The starting design is a 91-residue minibinder with three helices, modelled against an HTH MarR-type domain-containing protein. All structures and binding effects described here are inferred by computation, not observed in experiments.

Target sequence: MTSERERFAVMHQFGRTYRAFLAAFEAYVGQPMPRWRILLALHDHEGGGLAQKQLAERLQMDPGALTRQLKVLEQLGWIARATDVRDNRLTNVSLSDAGLAVVLECMPRRVAFLNATLDGLPDELVHALSEALAAIETGLADAPAQLGTPIAEQAETR

Starting binder sequence: MSKKERDERKKAIKERFKEFKKISKELVSDFDKSGSNKNMEEVVHLIDQLDSEFDEVEDMILFGFDDEEWLEEIEELLDHIEAKLKILKEQ

The predicted pose of the binder on its target:
Amino acid sequence: MTSERERFAVMHQFGRTYRAFLAAFEAYVGQPMPRWRILLALHDHEGGGLAQKQLAERLQMDPGALTRQLKVLEQLGWIARATDVRDNRLTNVSLSDAGLAVVLECMPRRVAFLNATLDGLPDELVHALSEALAAIETGLADAPAQLGTPIAEQAETR
Amino acid sequence: MSKKERDERKKAIKERFKEFKKISKELVSDFDKSGSNKNMEEVVHLIDQLDSEFDEVEDMILFGFDDEEWLEEIEELLDHIEAKLKILKEQ
């Protein structure tokens, strides 16, 4: 049975690997991951635009962080923001023609980057990693049964 | 390293983290309120990097290990955060 130290070391390594992945993604795909996630979500959305609140929820992104990223994208001319015609409390975000061009330019780079990242791994190792990650996700979803009420829901913050 | 030295080092780490987090929140709030477009892309990128680094330090503190390599890594991350906060403050 793996020790507590080994278990925490694995989770720390996971975080470091993910951060290295993000840095390499930016270098070889050409967009920081937060910006890319926004552009891709807008590209994949069918319809006029996404409400900014819906976009934050969909991406599980801090609303302040999203607002800052959207200001950058608007300054670059890659998105447009407009007040919703049905509800003036909502801001709709849509991809501009220039933003679409960026997405289409970066898509093949993303595919090549992912392939290069994984090509060095034997298939069985990739499958084992996928299975381990899925099991961890399932365990986190079951956490209330083992851990009880999350600390944040106990009405006190620290 | 003695237990006393380890405990003092861990305390200093937690105090640095708390102080830097407070400074970061103030600087980010000031930036959000300013409406400034000056160096916006660079500033937003810096804020994003800081958020990621704060999360990493917080996780390492919560894991609670205190061997030399673990504490050195935390301290190095805090040094990087401090440098970025100085840059952000100059914006």
């Amino acid at each position: 049975m793996t020790s507590e130290r080994e278990r925490f070391a694995v989770m720390h390594q996971f975080g470091r690997t993910y951060r290295a992945f993000l840095a390499a993604f930016e270098a070889y795909v050409g967009q920081p991951m937060p910006r890319w996630r926004i552009l891709l979500a807008l590209h994949d959305h069918e319809g006029g635009g996404l409400a900014q609140k819906q976009l934050a929820e969909r991406l599980q992104m801090d609303p302040g962080a999203l607002t800052r990223q959207l200001k950058v994208l608007e300054q670059l001319g890659w998105i447009a923001r407009a007040t919703d015609v049905r509800d003036n409390r909502l801001t709709n975000v849509s991809l501009s023609d220039a933003g679409l061009a960026v997405v289409l330019e970066c898509m093949p780079r993303r595919v090549a980057f992912l392939n290069a990242t994984l090509d060095g791994l034997p298939d069985e190792l990739v499958h084992a990693l996928s299975e381990a990650l899925a099991a961890i996700e399932t365990g986190l979803a079951d956490a209330p049964a083992q851990l009880g009420t999350p600390i944040a829901e106990q009405a006190e913050t620290r | 390293m003695s237990k006393k030295e380890r405990d003092e080092r861990k305390k200093a780490i937690k105090e640095r983290f708390k102080e830097f987090k407070k400074i970061s929140k103030e600087l980010v709030s000031d930036f959000d309120k300013s409406g400034s477009n000056k160096n916006m892309e660079e500033v937003v990128h810096l804020i994003d990097q800081l958020d990621s680094e704060f999360d990493e330090v917080e996780d390492m503190i919560l894991f609670g290990f205190d061997d030399e390599e673990w504490l050195e890594e935390i301290e190095e991350l805090l040094d990087h955060i401090e440098a970025k906060l100085k840059i952000l403050k100059e914006q």

The binder's second helix lies across the target. Toward one end, binder Phe31, Asp32, Val44 and Ile47 gather around target Arg68, while binder Met40 and Glu41 touch target Val72 and Glu41 pairs with target Arg35. Farther along, binder Glu56 pairs with target Arg19. At the other end, binder Met60, Phe63, Phe65, Asp67, Trp70 and Glu73 meet the target helix bearing Arg5, Phe8 and His12. Each design below adds binder substitutions to the template, the best design so far, and is compared with it.

How does D32N+F65E alter the predicted interaction between binder and target?

Result: It leaves the interaction about the same, so the template stays. In the first helix, Asn32 only grazes target Arg68, where Asp32 forms a salt bridge. In the loop after the second helix, Glu65 trades phenylalanine's packing against target Arg5 and Phe8 for a salt bridge with Arg5. The gains and losses may cancel.

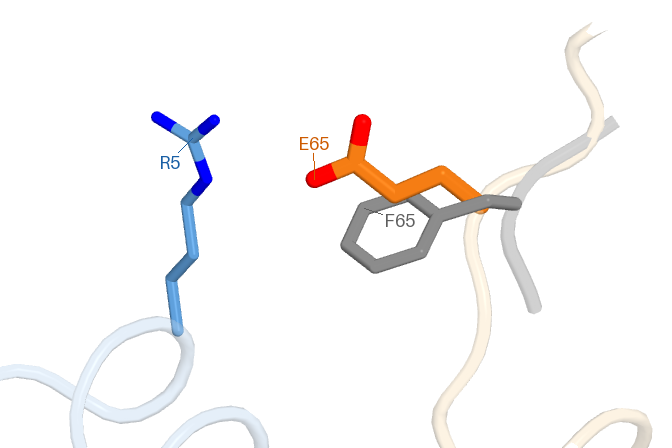
F65E near target Arg5, with the old binder laid onto the new pose; in close-ups, old side chains are gray, new ones orange and target residues blue. The close-ups each come from a single predicted structure, whose polar contacts are dashed; the text goes by what most predictions agree on, which may be fewer bonds.

Is the target predicted to be bound less tightly after F65L+W70Y?

Result: No, more tightly, and this design becomes the template. In the third helix, Tyr70 rests against target His12 as tryptophan does, while Leu65 loses the packing on target Arg5 and only brushes Phe8. Smaller side chains may fit this end more comfortably, but the contacts do not explain the gain.

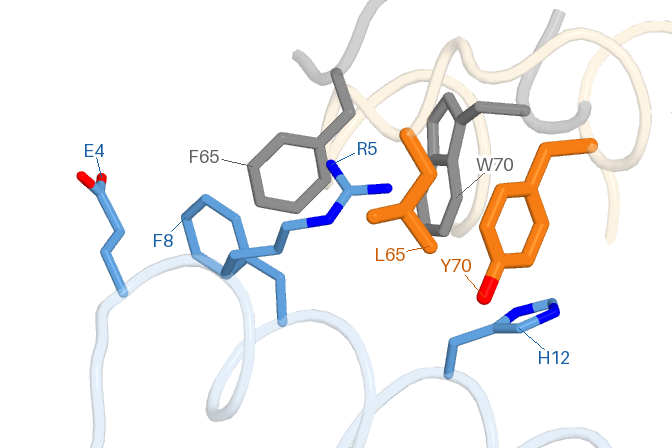
F65L+W70Y beside target Arg5, Phe8 and His12.

Is the modelled binding of V44T+I47L+E73K stronger or weaker?

Result: Much weaker, and the template is kept. No reliable pose emerges, so only the old contacts offer clues. Binder Val44 lies against target Arg68 and Val72, and Ile47 against Arg68; threonine adds polarity to this patch and leucine changes its shape. Lys73 replaces a glutamate at the edge of target His12 and Arg16, where a positive charge may be unwelcome.

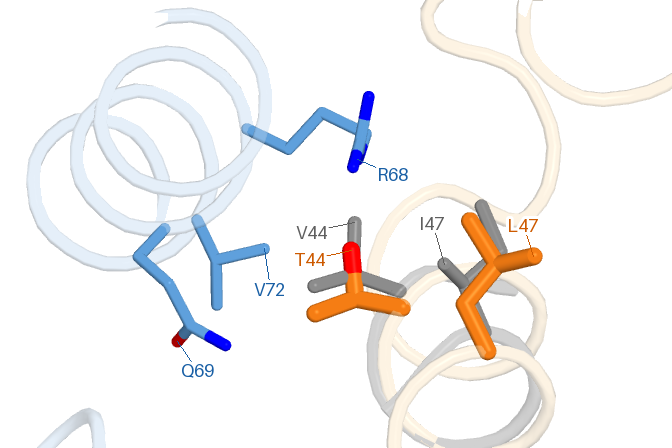
V44T+I47L with target Arg68, Gln69 and Val72.

Is E41V+D48N likely to gain or lose affinity for the target?

Result: It is predicted to lose a great deal and is set aside. Both substitutions remove a negative charge from the second helix. Valine cannot reproduce the salt bridge from Glu41 to target Arg35, although asparagine could in principle keep the hydrogen bond from Asp48 to target Gln69. The new pose is too uncertain to check.

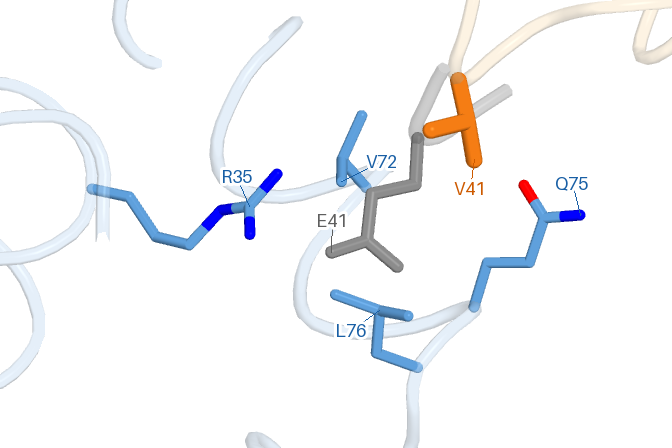
E41V with target Arg35, Val72, Gln75 and Leu76.

What does E41K+F63M do to the computed interaction?

Result: The interaction is greatly diminished, so the template stands. Again the binder has no dependable placement. Lysine puts a positive charge where Glu41 pairs with target Arg35, which plausibly causes repulsion. Methionine also replaces the ring of binder Phe63, which leans on target Phe8, so either substitution could contribute.

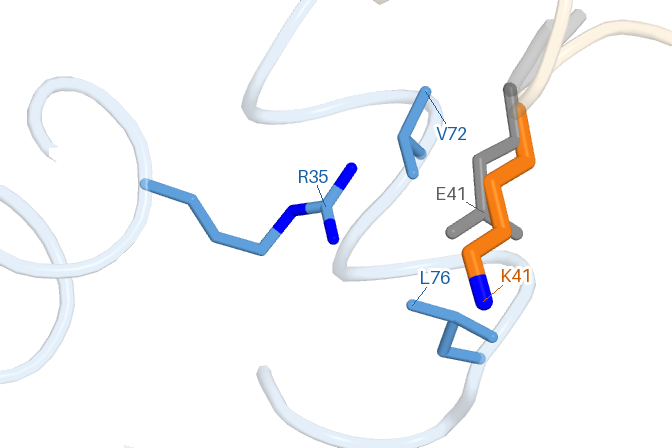
E41K with target Arg35, Val72 and Leu76.

Should the target be bound less tightly after S29D+H45D+D48Y?

Result: No, it is predicted to be bound more tightly, and all three substitutions enter the template. His45 only skims target Glu26 and Pro32, whereas Asp45 makes a second salt bridge to target Arg35. Tyr48 gives up the hydrogen bond to target Gln69 and settles against Pro32 and Pro34, whose rings suit an aromatic partner. Binder Asp59 also pairs with target Arg19. Position 29 has no lasting target contact before or after, so the other two substitutions seem likelier sources of the gain.

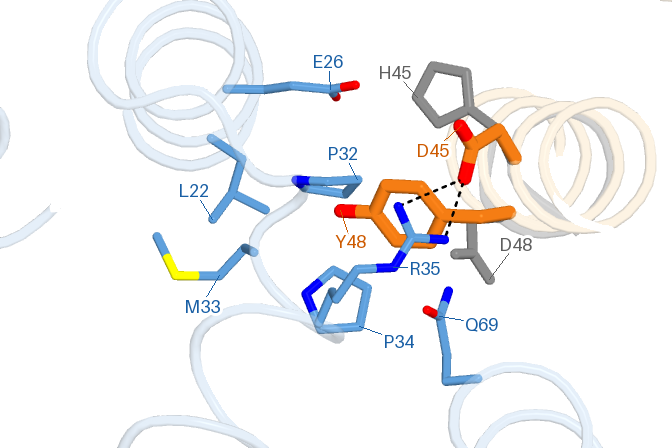
H45D+D48Y with target Glu26, Pro32, Pro34, Arg35 and Gln69.

Which word fits the predicted binding of D45E+Y48F, stronger or weaker?

Result: Weaker, and neither substitution is kept. The longer Glu45 loses the salt bridge to target Arg35 and comes close to the like charge of target Glu26. Phe48, lacking the hydroxyl, holds target Pro34 but loses Pro32. Binder Glu73 gains polar contacts with target His12 and Arg16, apparently too little to compensate.

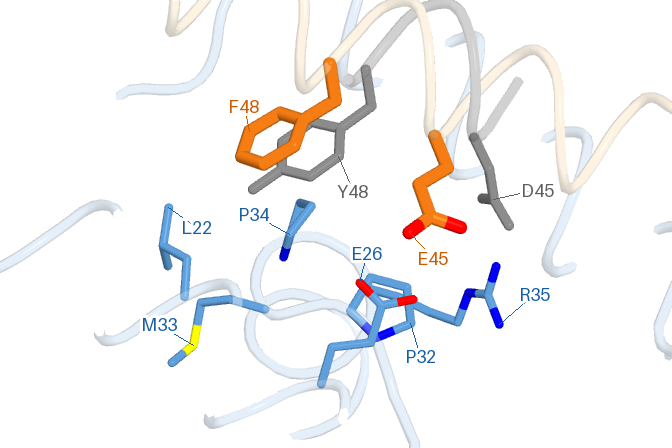
D45E+Y48F with target Glu26, Pro32, Pro34 and Arg35.

Would D32E+D45E be expected to gain or lose affinity?

Result: A large loss is expected, leaving the template in place. Both aspartates form salt bridges, Asp32 with target Arg68 and Asp45 with target Arg35. Glutamate preserves the charge but adds a carbon, which suggests that reach matters at one or both sites. There is no trustworthy pose to confirm this.

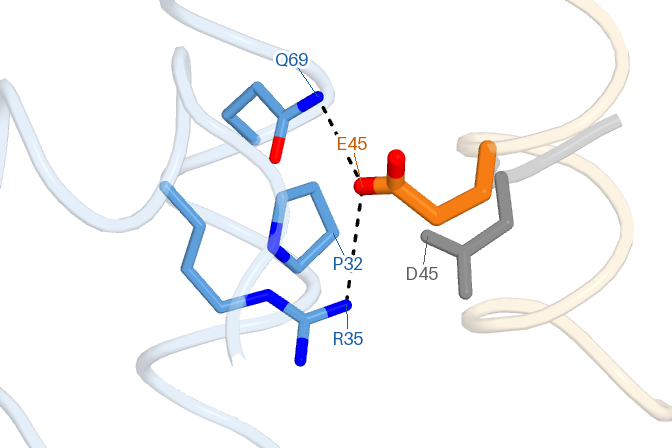
D45E with target Pro32, Arg35 and Gln69.

How does V28A+E41L change the modelled interaction?

Result: The interaction is sharply diminished, and the design is dropped. Binder position 28, in the first helix, has only a glancing contact with target Arg68 as either valine or alanine. Leu41 still packs against target Val72 but cannot form the salt bridge with Arg35. As with valine and lysine here, the missing negative charge is a likely cause, though V28A may contribute.

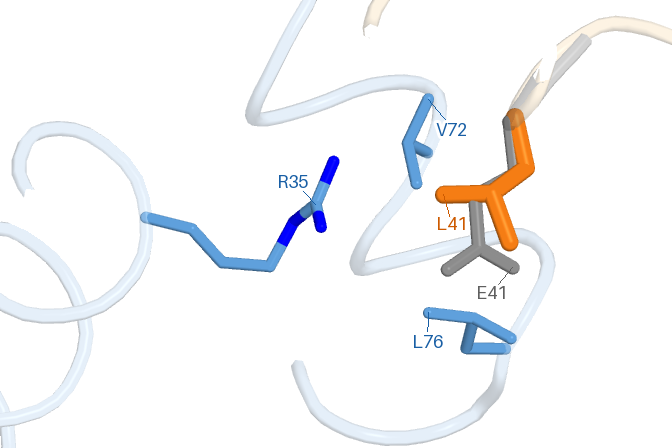
E41L with target Arg35, Val72 and Leu76.

Will the target be held less tightly after I47Y+F63I, according to the predictions?

Result: Yes, less tightly, so the template is unchanged. Ile47 rests on target Arg68, whereas the bulkier Tyr47 finds no consistent partner. At the end of the second helix, Ile63 keeps the contact that Phe63 makes with target His12 in this template. The loss at position 47 is the more visible explanation, even though binder Val28 now packs against Arg68.

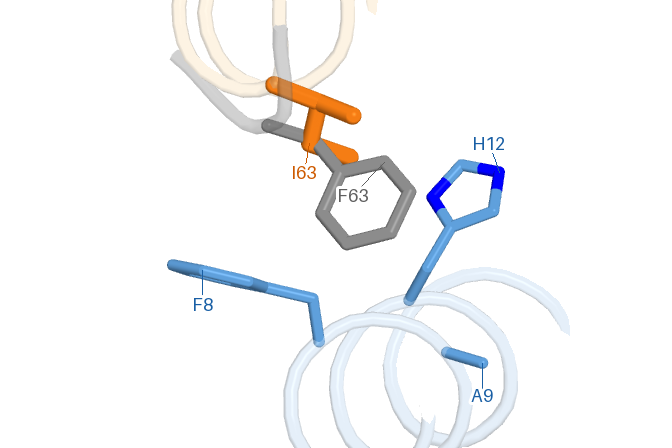
F63I with target Phe8, Ala9 and His12.

Does D45Y+I47L+L65I give stronger or weaker computed binding?

Result: Weaker, and nothing is carried forward. Tyr45 hydrogen-bonds to target Glu26 and lies against Glu26 and Pro32, but gives up the salt bridge to Arg35. Leu47 retains only a faint contact with target Arg68, and Ile65 loses leucine's light touch on target Arg5. The new tyrosine contacts seem not to repay these losses.

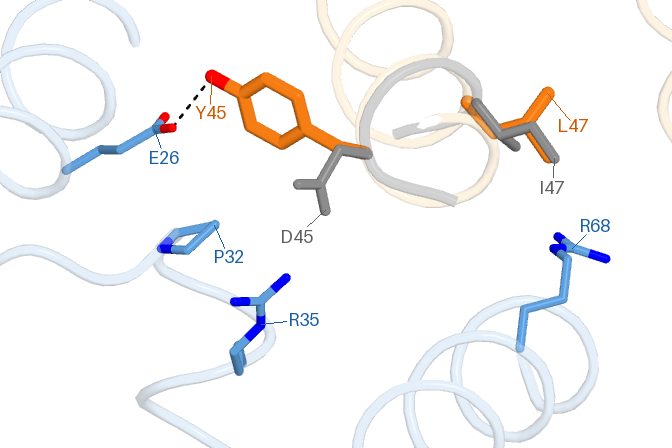
D45Y+I47L with target Glu26, Pro32, Arg35 and Arg68.

Is a gain or a loss of affinity predicted for E56F+D59Y?

Result: A large gain is predicted, and this design becomes the template. In the second helix, Glu56 packs against target Arg19 and Asp59 forms a salt bridge with it. Phe56 instead spreads over target Gly15, Arg16 and Arg19, while Tyr59 covers Met11 and Gly15 and hydrogen-bonds to the Met11 backbone. Glycine has no side chain, so it probably leaves room for rings to lie close against the target helix. Binder Leu65 also gains packing on target Phe8 and His12, and binder Asp67 pairs with target Arg5.

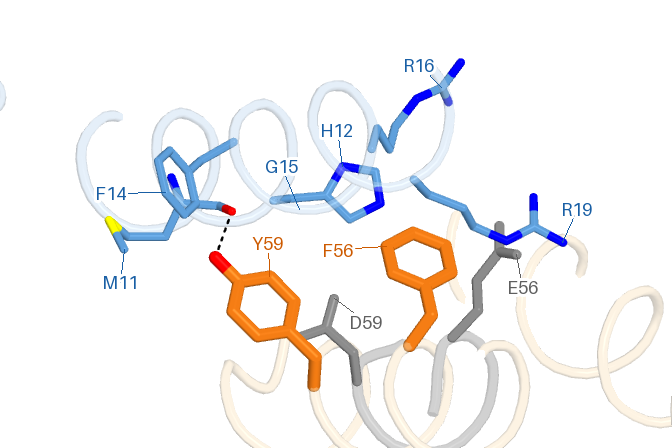
E56F+D59Y with target Met11, Gly15, Arg16 and Arg19.

What effect does F20D+M40V+D67E have on the predicted interaction?

Result: The interaction is essentially unaltered, and the template remains. Binder position 20 makes no regular target contact as either residue. The shorter Val40 keeps methionine's contacts with target Lys71 and Gln75 but loses Val72, while the backbone of binder Ser36 gains a hydrogen bond to Lys71. In the loop, Glu67 preserves the salt bridge to target Arg5.

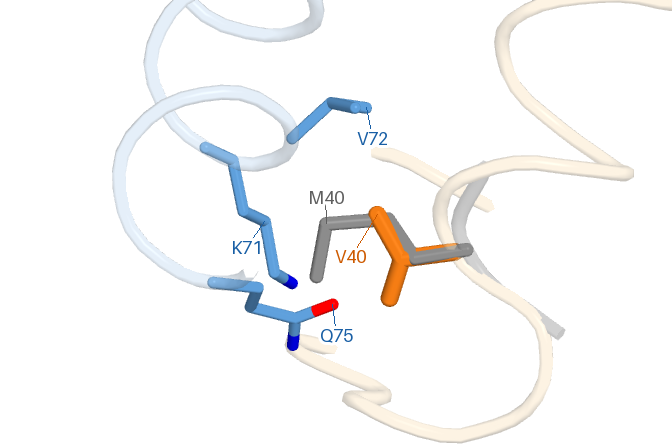
M40V with target Lys71, Val72 and Gln75.

Is the target expected to be bound less tightly after D51H+D67Y+E73D?

Result: Yes, far less tightly, so these substitutions are discarded. His51 loses aspartate's marginal contact with target Arg68. Tyr67 exchanges the salt bridge to target Arg5 for packing on Arg5 and Phe8. The shorter Asp73 keeps the hydrogen bond to target His12 but no longer pairs with Arg16. Removing these salt bridges plausibly costs more than the ring adds.

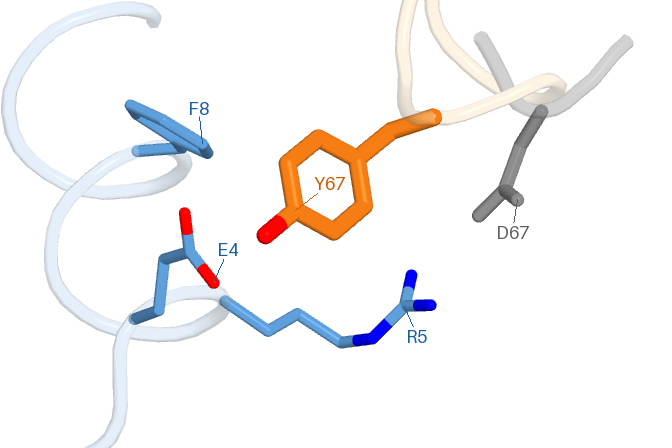
D67Y with target Glu4, Arg5 and Phe8, with the old binder laid onto the new pose.

Is predicted binding stronger or weaker with M40V+D67E?

Result: Neither; it is about equal, and the template is retained. This time Val40 touches target Lys71, Val72 and Gln75, just as methionine does, and Glu67 again pairs with target Arg5. The similar outcome with and without F20D suggests that binder position 20 matters little to the interface.

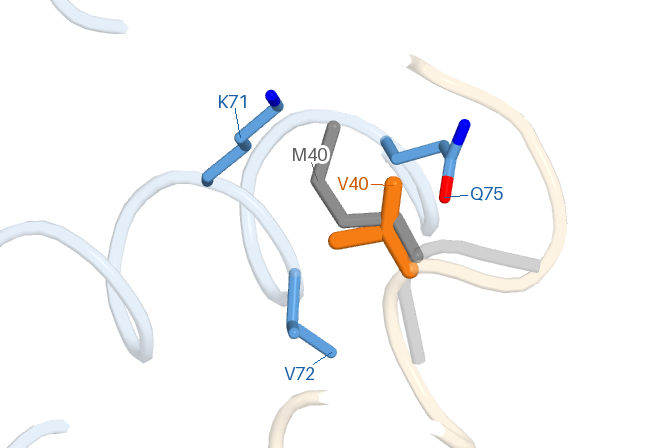
M40V beside target Lys71, Val72 and Gln75.

Is F31Q+E41Y+D67Y likely to gain or lose affinity?

Result: It is predicted to lose heavily and does not replace the template. Gln31 loses phenylalanine's packing on target Arg68. Tyr41 lies against target Arg35, Val72 and Leu76, and Tyr67 against target Arg5 and Phe8, but each sacrifices a salt bridge. Although binder Glu69 now pairs with Arg5, binder Tyr48, Tyr59 and Phe63 all lose contacts. The added rings may disturb the fit elsewhere.

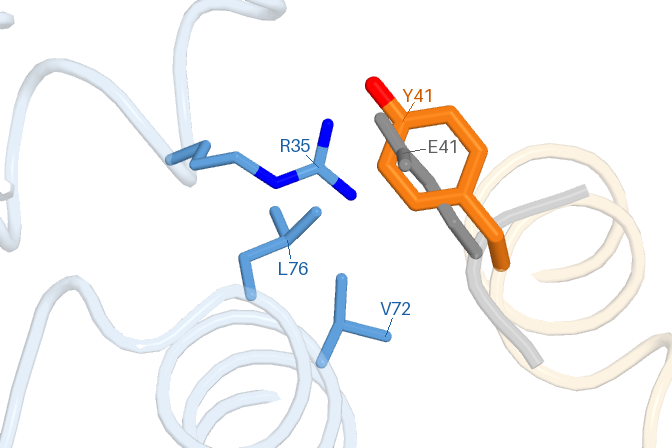
E41Y with target Arg35, Val72 and Leu76.

The best design overall carries F65L+W70Y, S29D+H45D+D48Y and E56F+D59Y. Its predicted binding is far better than that of the starting design, and its interface is modelled with confidence.

Final binder sequence: MSKKERDERKKAIKERFKEFKKISKELVDDFDKSGSNKNMEEVVDLIYQLDSEFDFVEYMILFGLDDEEYLEEIEELLDHIEAKLKILKEQ

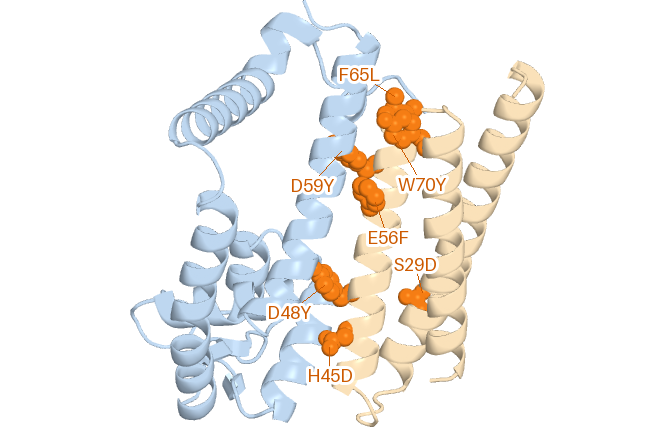
The final complex, with the target pale blue, the binder pale orange and side chains that differ from the start shown as orange spheres.

What does this target want from a binder? The predictions favor aromatic rings on its exposed nonpolar surfaces: binder Phe56 and Tyr59 around target Gly15 and Met11, and binder Tyr48 on target Pro32 and Pro34. They also favor acids facing its arginines, especially binder Glu41 and Asp45 at target Arg35, with binder Asp67 at target Arg5 and binder Glu73 at target Arg16.

Nonpolar packing completes the modelled interface. Binder Phe31, Val44 and Ile47 surround target Arg68 alongside the salt bridge from Asp32, while binder Met60, Phe63, Leu65 and Tyr70 cover target Phe8 and His12. Binder position 40 tolerates methionine or valine, and position 67 either acid.

The predictions disfavor removing the acid at binder position 41, placing glutamate or tyrosine at 45, replacing Ile47, Phe63 or Glu73, and putting tyrosine at 67. Because substitutions are always tested in groups, these preferences are inferences, best supported where several designs agree, as at positions 41, 45 and 47.